The target is a nonstructural protein from unclassified Microviridae.

Target sequence: MKIKIYATKDTVIGAYMKPFYMHNDMEAQRSFALAMQDENSENRKIAKDLQLYRIGEFDDETGEIKPDCEYLAKGSDYIKSEKGE

Starting nanobody, numbered sequentially along the chain, as is the target: QVQLVESGGGLVQAGGSLRLSCAASGYTDSIVLVGWFRQAPGKEREGVAAMFMVDDYTLYADSVKGRFTISRDKGKNTVYLQMDSLKPEDTATYYCAALYLDRGGKPSEQWGQGTQVTVSS

The two are predicted to dock like this:
Amino acid sequence: MKIKIYATKDTVIGAYMKPFYMHNDMEAQRSFALAMQDENSENRKIAKDLQLYRIGEFDDETGEIKPDCEYLAKGSDYIKSEKGE
Amino acid sequence: QVQLVESGGGLVQAGGSLRLSCAASGYTDSIVLVGWFRQAPGKEREGVAAMFMVDDYTLYADSVKGRFTISRDKGKNTVYLQMDSLKPEDTATYYCAALYLDRGGKPSEQWGQGTQVTVSS
């Protein structure tokens, strides 16, 4: 089974937050989206500065480590736009 | 850059134990996971165990489950492989490897030079 590894980049600080792992990109994007939509979270306030990346894979049968770097989403993609214009 | 140095290999009797160490230095705060791998003569390299640094989640190859334990010392940037109930088929060169992120966020891998484990019958 391949486990995929993800991280959220804070583009203001220029650093990655703690990496996490999921079975696929959809699970990671869902988790990221829920974090952006959490009204009790600071993430919602800085969502425009957060980016989700897939940064690698690990195959738990062969032990293969495979670095990757793929942009998946921006935090503001999951925040409902406020329109009053 | 990350550097990895393995130690703790050697000759041991079947049924015995060894503890391997993988000492990480350099840009160690960016390490995502550390894995242990082995390669016996005439065989392909295979995964043995791995640990994710974020939550110490561990994975093991079926052939070593219940006999090997991966662990770490958070204060020393060192990952260990405790090998118990060793068998002659565990004889191999053992490597540690890391997946890490550089300052620009680029995923990279680094391997140690390997340490020999020989299990005599």
């Amino acid at each position: 089974m391949k486990i995929k590894i993800y991280a959220t980049k804070d583009t203001v600080i220029g650093a990655y937050m703690k990496p996490f792992y999921m079975h696929n990109d959809m699970e990671a994007q869902r988790s990221f989206a829920l974090a952006m939509q959490d009204e009790n979270s600071e993430n919602r306030k800085i969502a425009k500065d957060l980016q989700l990346y897939r940064i690698g894979e690990f195959d738990d049968e062969t032990g293969e480590i495979k670095p990757d770097c793929e942009y998946l989403a921006k935090g503001s993609d999951y925040i409902k736009s406020e329109k009053g214009e | 850059q990350v550097q990895l140095v393995e130690s703790g290999g050697g000759l041991v009797q079947a049924g015995g134990s060894l503890r391997l160490s993988c000492a990480a230095s350099g840009y160690t705060d960016s390490i995502v996971l550390v894995g242990w791998f082995r390669q016996a003569p005439g065989k392909e390299r295979e995964g043995v165990a791995a640990m994710f640094m974020v939550d110490d989640y561990t994975l093991y190859a079926d052939s070593v489950k219940g006999r090997f334990t991966i662990s770490r010392d958070k204060g020393k940037n060192t990952v260990y492989l405790q090998m118990d109930s060793l068998k002659p088929e565990d004889t191999a060169t053992y490597y540690c490897a890391a997946l890490y992120l550089d300052r620009g966020g680029k995923p990279s891998e680094q391997w140690g030079q390997g340490t020999q484990v020989t299990v005599s019958s």

All structures and effects on binding described here are computer predictions, not laboratory measurements.

## Variant 1

What does Asp55Asn + Leu99Val do to the interaction with the target? It is predicted to loosen it. The replacements remove a charge from the binder's CDR2 and shorten a CDR3 side chain. Neither design can be placed reliably on the target, so contacts offer no explanation. The starting design remains the baseline.

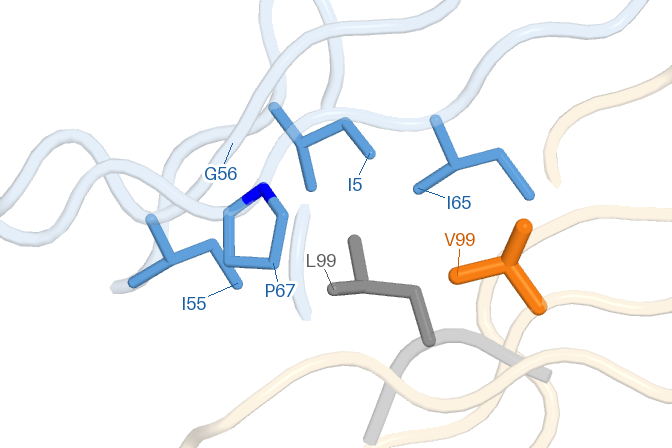
Leu99Val near target Ile5, Ile65 and Pro67, with the old side chain gray, the new one orange and target residues blue. Each close-up shows one of several predicted models, with close polar atoms joined by dashes; the text counts only contacts that most of the models share.

## Variant 2

Does Val32Leu + Asp55Glu leave binding unchanged? No, predicted binding goes down. Each replacement adds one carbon, in CDR1 and CDR2 respectively, while keeping the side chain's character. There is still no dependable complex to interpret, and both are dropped.

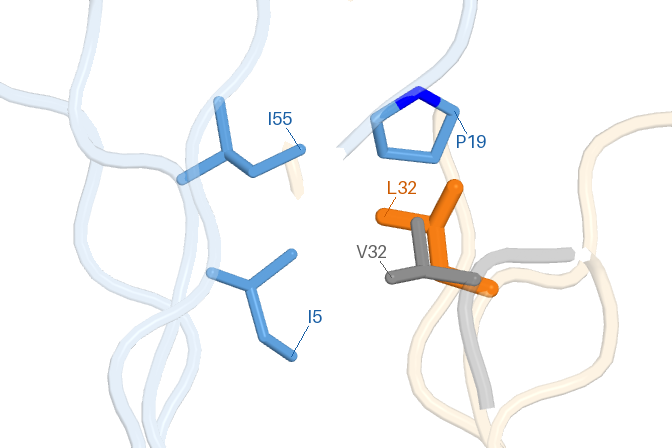
Val32Leu with target Ile5, Pro19 and Ile55.

## Variant 3

Should Asp55Lys go into an affinity-maturation round? No, it is predicted to undermine binding. It reverses a charge in CDR2, but the binder's position remains uncertain, so the cause is unknown. Asp55 stays.

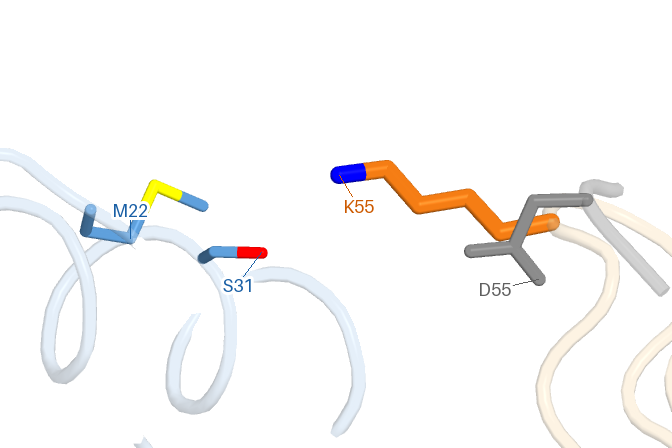
Asp55Lys with target Met22 and Ser31, the old binder overlaid on the new pose.

## Variant 4

Does Leu33Ile + Leu59Phe improve recognition of the target? Yes, predicted recognition improves greatly, and a well-defined complex appears. Ile33 in CDR1 rests against the target's Ile5, Phe58 and Ile65, a hydrophobic patch suited to a branched hydrocarbon. Phe59 in CDR2 lies along target Phe58 and the stretch from Asp60 to Gly63, where its ring may offer a broader surface than leucine. Their contributions cannot be separated, and both enter the baseline.

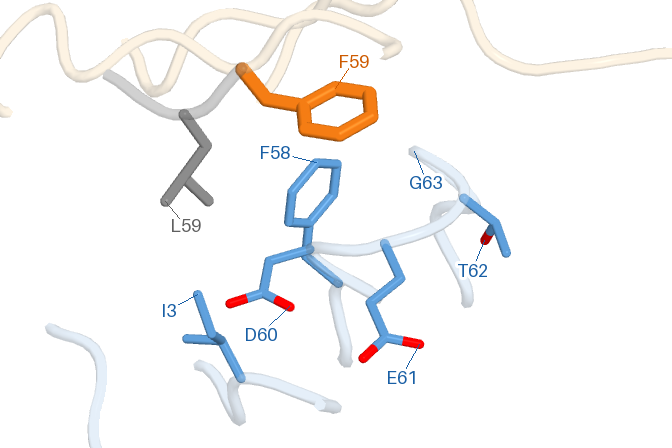
Leu59Phe with target Phe58 and Asp60 through Gly63.

## Variant 5

How is Val54Gly + Leu101Phe expected to bind relative to the baseline? Much more weakly. In the baseline, Val54 in CDR2 touches target Lys18, and Leu101 in CDR3 meets target Tyr16 and Ile55. The variant has no reliable placement. Glycine removes a side chain and may make CDR2 floppier, while phenylalanine adds bulk, but either could be responsible. Neither is kept.

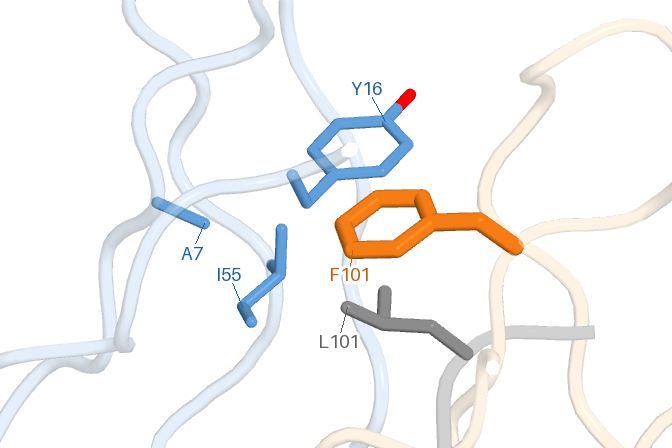
Leu101Phe with target Ala7, Tyr16 and Ile55.

## Variant 6

What does Gly35Lys do to the interaction? It loosens it severely in the prediction. Gly35, at the end of CDR1, only grazes target Ile65, and with lysine the complex becomes uncertain. A long, charged side chain probably finds neither room nor a polar partner beside this hydrophobic residue. Glycine stays.

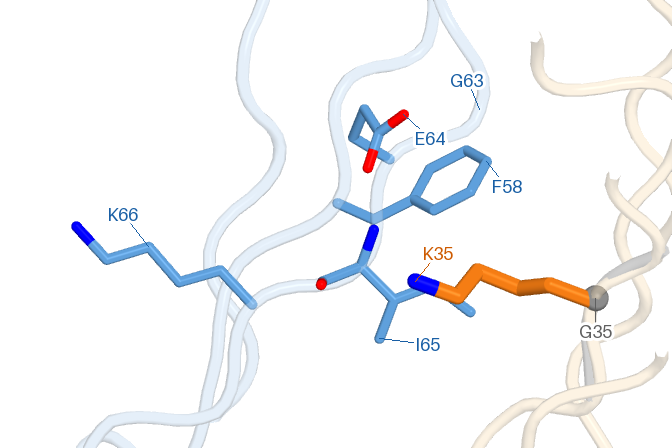
Gly35Lys with target Phe58, Glu64 and Ile65, the variant overlaid on the earlier pose.

## Variant 7

Does Phe59Leu + Ser108Gly leave binding unchanged? No, predicted binding falls sharply, and no clear binding arrangement remains. The variant gives up the ring lying along target Phe58 and Asp60 to Gly63, as well as a CDR3 serine that brushes target Pro67. Losing the ring seems the likelier cause, although glycine could also unsettle CDR3. The baseline stands.

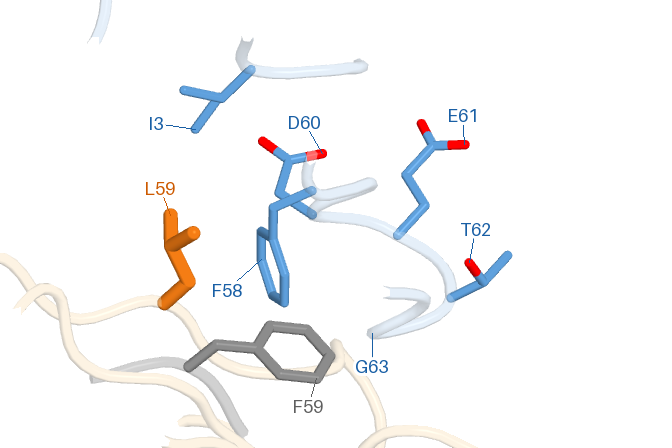
Phe59Leu with target Phe58 and Asp60 through Gly63.

## Variant 8

Should Ile33Met + Leu101Trp go into affinity maturation? Yes, the pair is predicted to boost binding greatly. Met33 keeps the contacts with target Ile5, Phe58 and Ile65, using a more flexible chain. Trp101 retains target Tyr16 and Ile55, and its larger ring also reaches Ala7.

The binder shifts too. Its framework Phe37 now meets target Phe58, while its Phe52 and Phe59 leave that residue. Binder Arg45 gains a hydrogen bond to the backbone of target Gly63, and binder Gly47 switches its backbone hydrogen bond from target Thr62 to Asp60. The gain may reflect this overall reseating, and neither replacement can take sole credit. Both join the baseline.

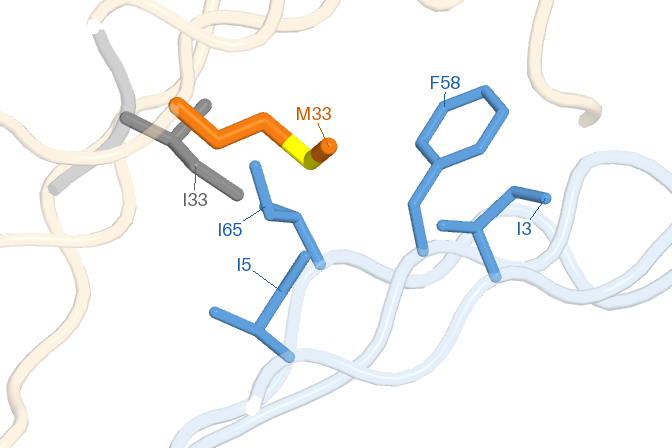
Ile33Met with target Ile3, Ile5, Phe58 and Ile65.

## Variant 9

Does Pro107Leu improve recognition of the target? No, predicted recognition becomes far worse. Pro107 in CDR3 sits against target Ile55 and Pro67, whereas the leucine variant cannot be positioned with confidence. Both residues are nonpolar, so proline's compact shape or its restraint on the backbone is probably what matters. It is retained.

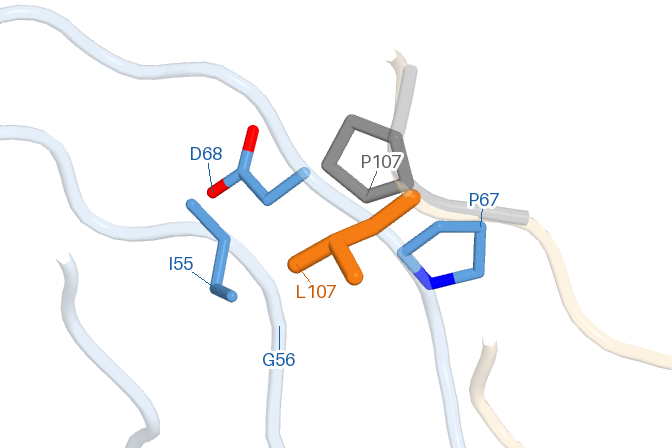
Pro107Leu with target Ile55, Pro67 and Asp68, the variant overlaid on the earlier pose.

## Variant 10

How is Glu109Ala expected to bind relative to the baseline? Better. This CDR3 position touches target Pro67 both before and after the replacement, and binder Pro107 gains a contact with target Asp68. A methyl group plausibly suits the nonpolar proline, and removing a negative charge may ease the approach to the aspartate. Ala109 enters the baseline.

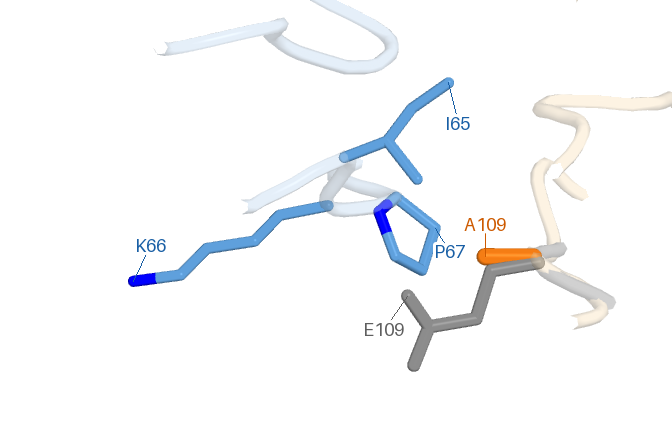
Glu109Ala with target Ile65, Lys66 and Pro67.

## Variant 11

What does Ala50Trp do to the interaction? It is predicted to loosen it substantially. Ala50 in CDR2 touches target Phe58. Tryptophan keeps that contact and adds target Met1 and Ile3, but the binder's framework Ala61 loses touch with target Asp60. The large ring may act as a wedge, so extra contacts need not mean a better fit. Alanine stays.

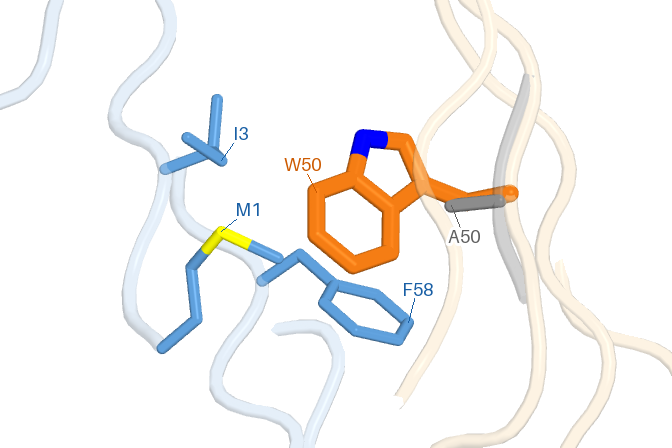
Ala50Trp with target Met1, Ile3 and Phe58.

## Variant 12

Does Leu99Phe leave binding unchanged? No, predicted binding drops steeply. Leu99 in CDR3 nestles among target Ile5, Gly56, Ile65 and Pro67, and phenylalanine leaves the complex poorly defined. This site seems to select for shape as well as hydrophobicity, with little room for a rigid ring. Leucine is kept.

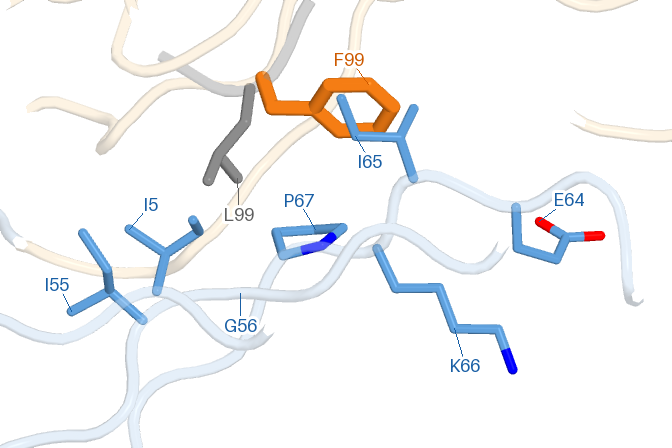
Leu99Phe with target Ile5, Gly56, Ile65 and Pro67, the variant overlaid on the earlier pose.

## Variant 13

Should Phe52Tyr go into affinity maturation? No, it is predicted to undermine binding badly. Phe52 in CDR2 lies against target Ile5, Pro19, Phe20 and Tyr21. Tyrosine stops packing against Pro19 and instead hydrogen-bonds to the backbone of Pro19 and Phe20. Elsewhere, binder Val54 gains target Lys18, while binder Pro107 loses target Asp68. The new bonds may not repay the cost of burying a hydroxyl, though the contacts alone hardly explain so large a drop. Phe52 stays.

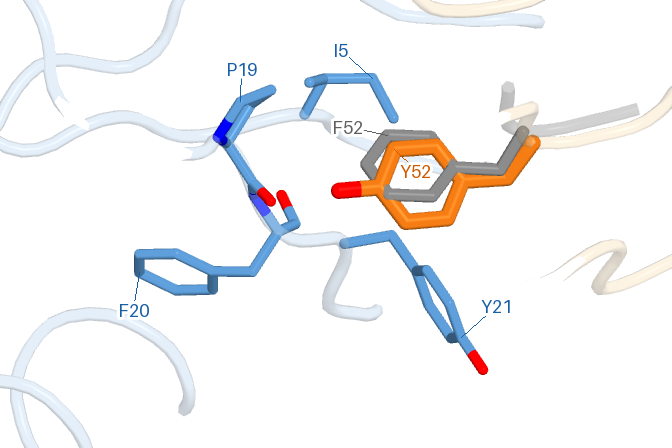
Phe52Tyr with target Ile5, Pro19, Phe20 and Tyr21.

## Variant 14

Does Phe52Ile + Leu99Ile improve recognition of the target? No, predicted recognition worsens greatly. Ile52 holds only target Ile5, giving up Pro19, Phe20 and Tyr21. Ile99 keeps target Gly56 and Ile65 but trades Ile5 and Pro67 for Lys66. Binder Val54 picks up target Lys18, apparently without compensating. Both isoleucines seem to fill their sites less well, and neither is adopted.

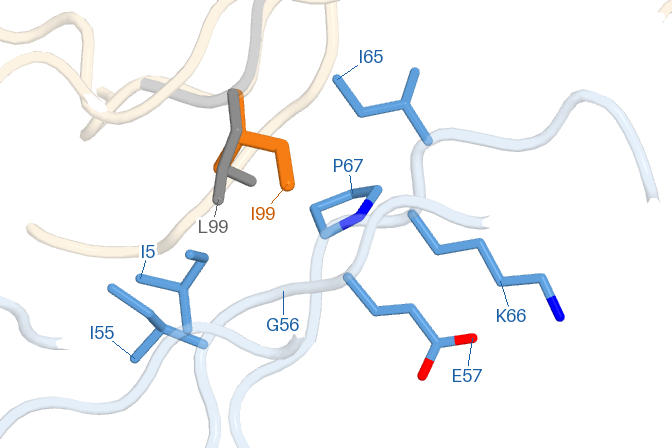
Leu99Ile with target Ile5, Gly56, Ile65, Lys66 and Pro67.

## Variant 15

How is Asp55Phe expected to bind relative to the baseline? Far more weakly. Asp55 makes only glancing contact with target Tyr21, yet with phenylalanine the predicted complex is no longer trustworthy. So slight a contact does not explain the loss, and the aspartate may instead help shape CDR2. It remains in place.

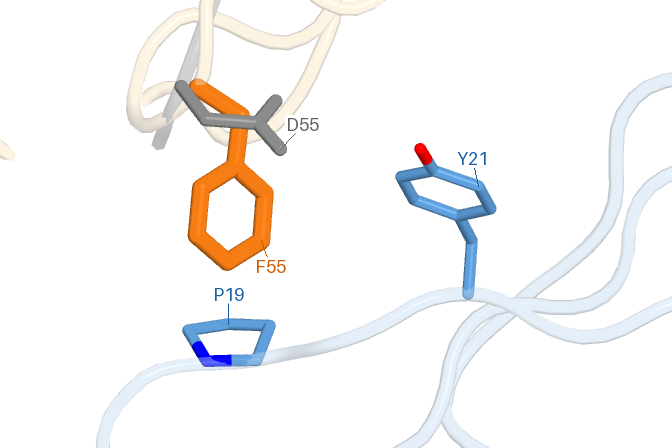
Asp55Phe with target Pro19 and Tyr21, the variant overlaid on the earlier pose.

## Variant 16

What does Asp55Trp + Trp101Leu do to the interaction? It loosens it greatly in the prediction. Trp55 spreads over target Pro19, Phe20 and Tyr21 and hydrogen-bonds to the Pro19 backbone. Leu101 keeps target Tyr16 and Ile55 but no longer reaches Ala7.

Binder Phe59 gains target Phe58 and Asp60, but binder Phe52 loses target Pro19, and the framework hydrogen bonds from Arg45 and Gly47 disappear. Either replacement could be disturbing the binder's seating, and both are discarded.

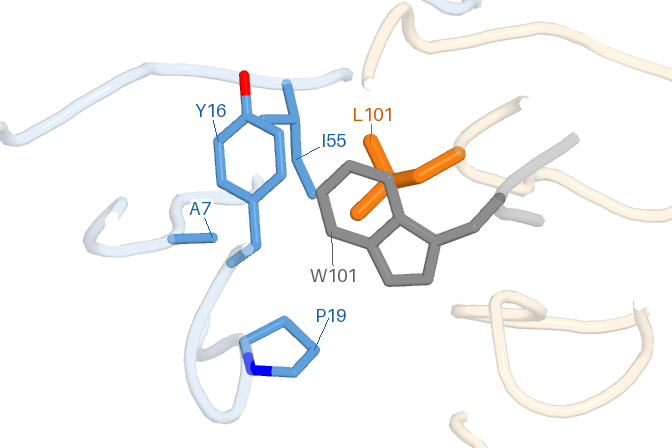
Trp101Leu with target Ala7, Tyr16 and Ile55.

## Variant 17

Does Leu99Arg + Pro107Thr leave binding unchanged? No, predicted binding falls a long way, and the binder's placement becomes uncertain. Arginine brings a charge to the nonpolar site around target Ile5, Gly56, Ile65 and Pro67. Threonine removes the rigid ring that meets target Ile55, Pro67, Asp68 and Cys69. Either could account for the loss, and the baseline is unchanged.

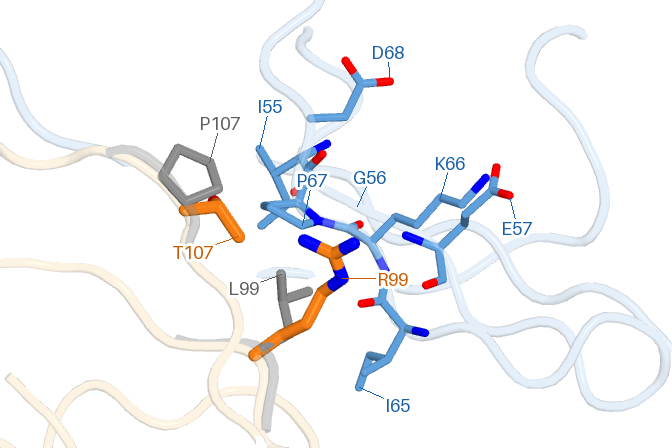
Leu99Arg + Pro107Thr with target Ile55, Ile65, Pro67 and Asp68, the variant overlaid on the earlier pose.

## Variant 18

Should Phe52Arg + Ala109Leu go into affinity maturation? No, the pair is predicted to weaken binding severely, and no convincing complex emerges. Arginine replaces the ring against target Ile5, Pro19, Phe20 and Tyr21 with a charged chain, while leucine adds bulk beside target Pro67. Arginine is the more obvious mismatch, but its effect is not isolated. Neither is kept.

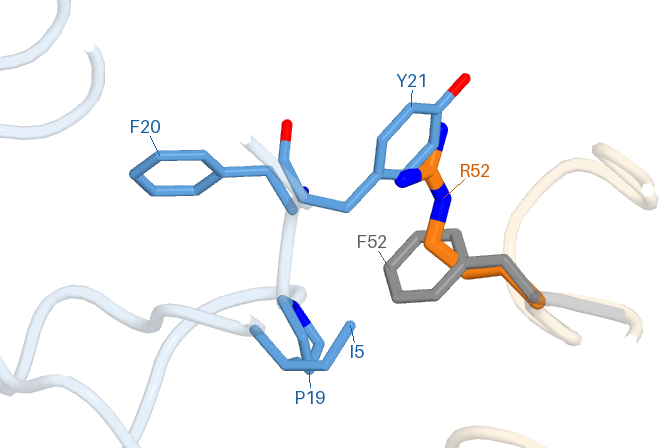
Phe52Arg with target Ile5, Pro19, Phe20 and Tyr21, the variant overlaid on the earlier pose.

## What the predictions favor

The best design is variant 10, which carries Leu33Met + Leu59Phe + Leu101Trp + Glu109Ala. It forms a confidently modelled complex and is predicted to bind far better than the starting nanobody.

Final sequence: QVQLVESGGGLVQAGGSLRLSCAASGYTDSIVMVGWFRQAPGKEREGVAAMFMVDDYTFYADSVKGRFTISRDKGKNTVYLQMDSLKPEDTATYYCAALYWDRGGKPSAQWGQGTQVTVSS

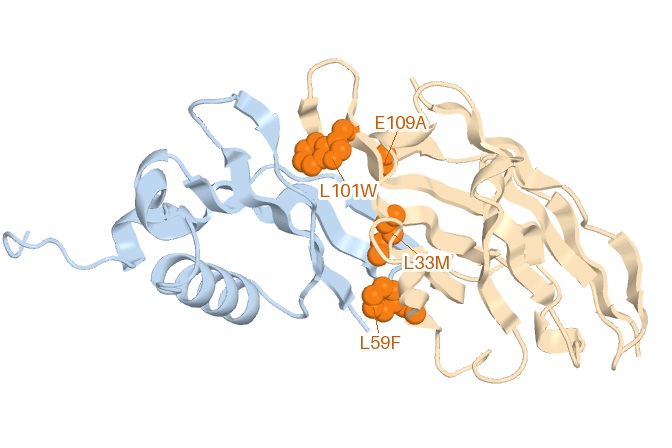
The final complex, with the target pale blue, the binder pale orange and side chains that differ from the start as orange spheres.

The predictions favor close nonpolar packing on the target's Ile5, Phe58 and Ile65, supplied by the binder's Met33, Leu99, small Ala50 and framework Phe37 and Trp111. Aromatic rings cover the flanks. Binder Phe52 meets target Ile5 and Pro19 to Tyr21, Trp101 meets target Ala7, Tyr16 and Ile55, and Phe59 now lies against target Met1, Ile3 and Tyr21. Met33, Phe59 and Trp101 each arrived as part of a pair, so their individual worth is less certain.

Around target Pro67, the predictions favor the binder's compact Pro107 and small, uncharged Ala109. The framework adds polar anchors: binder Gly47 hydrogen-bonds to the backbone of target Asp60, and Arg45 bonds to the backbone of target Gly63 and forms a salt bridge with Glu64.

On the binder, the predictions argue against lysine at 35, large rings at 50 or 99, a hydroxyl on the ring at 52, and replacing Asp55 or Pro107. Added contacts are no guarantee of better predicted binding, and this target appears to reward side chains that fit without crowding the rest of the interface.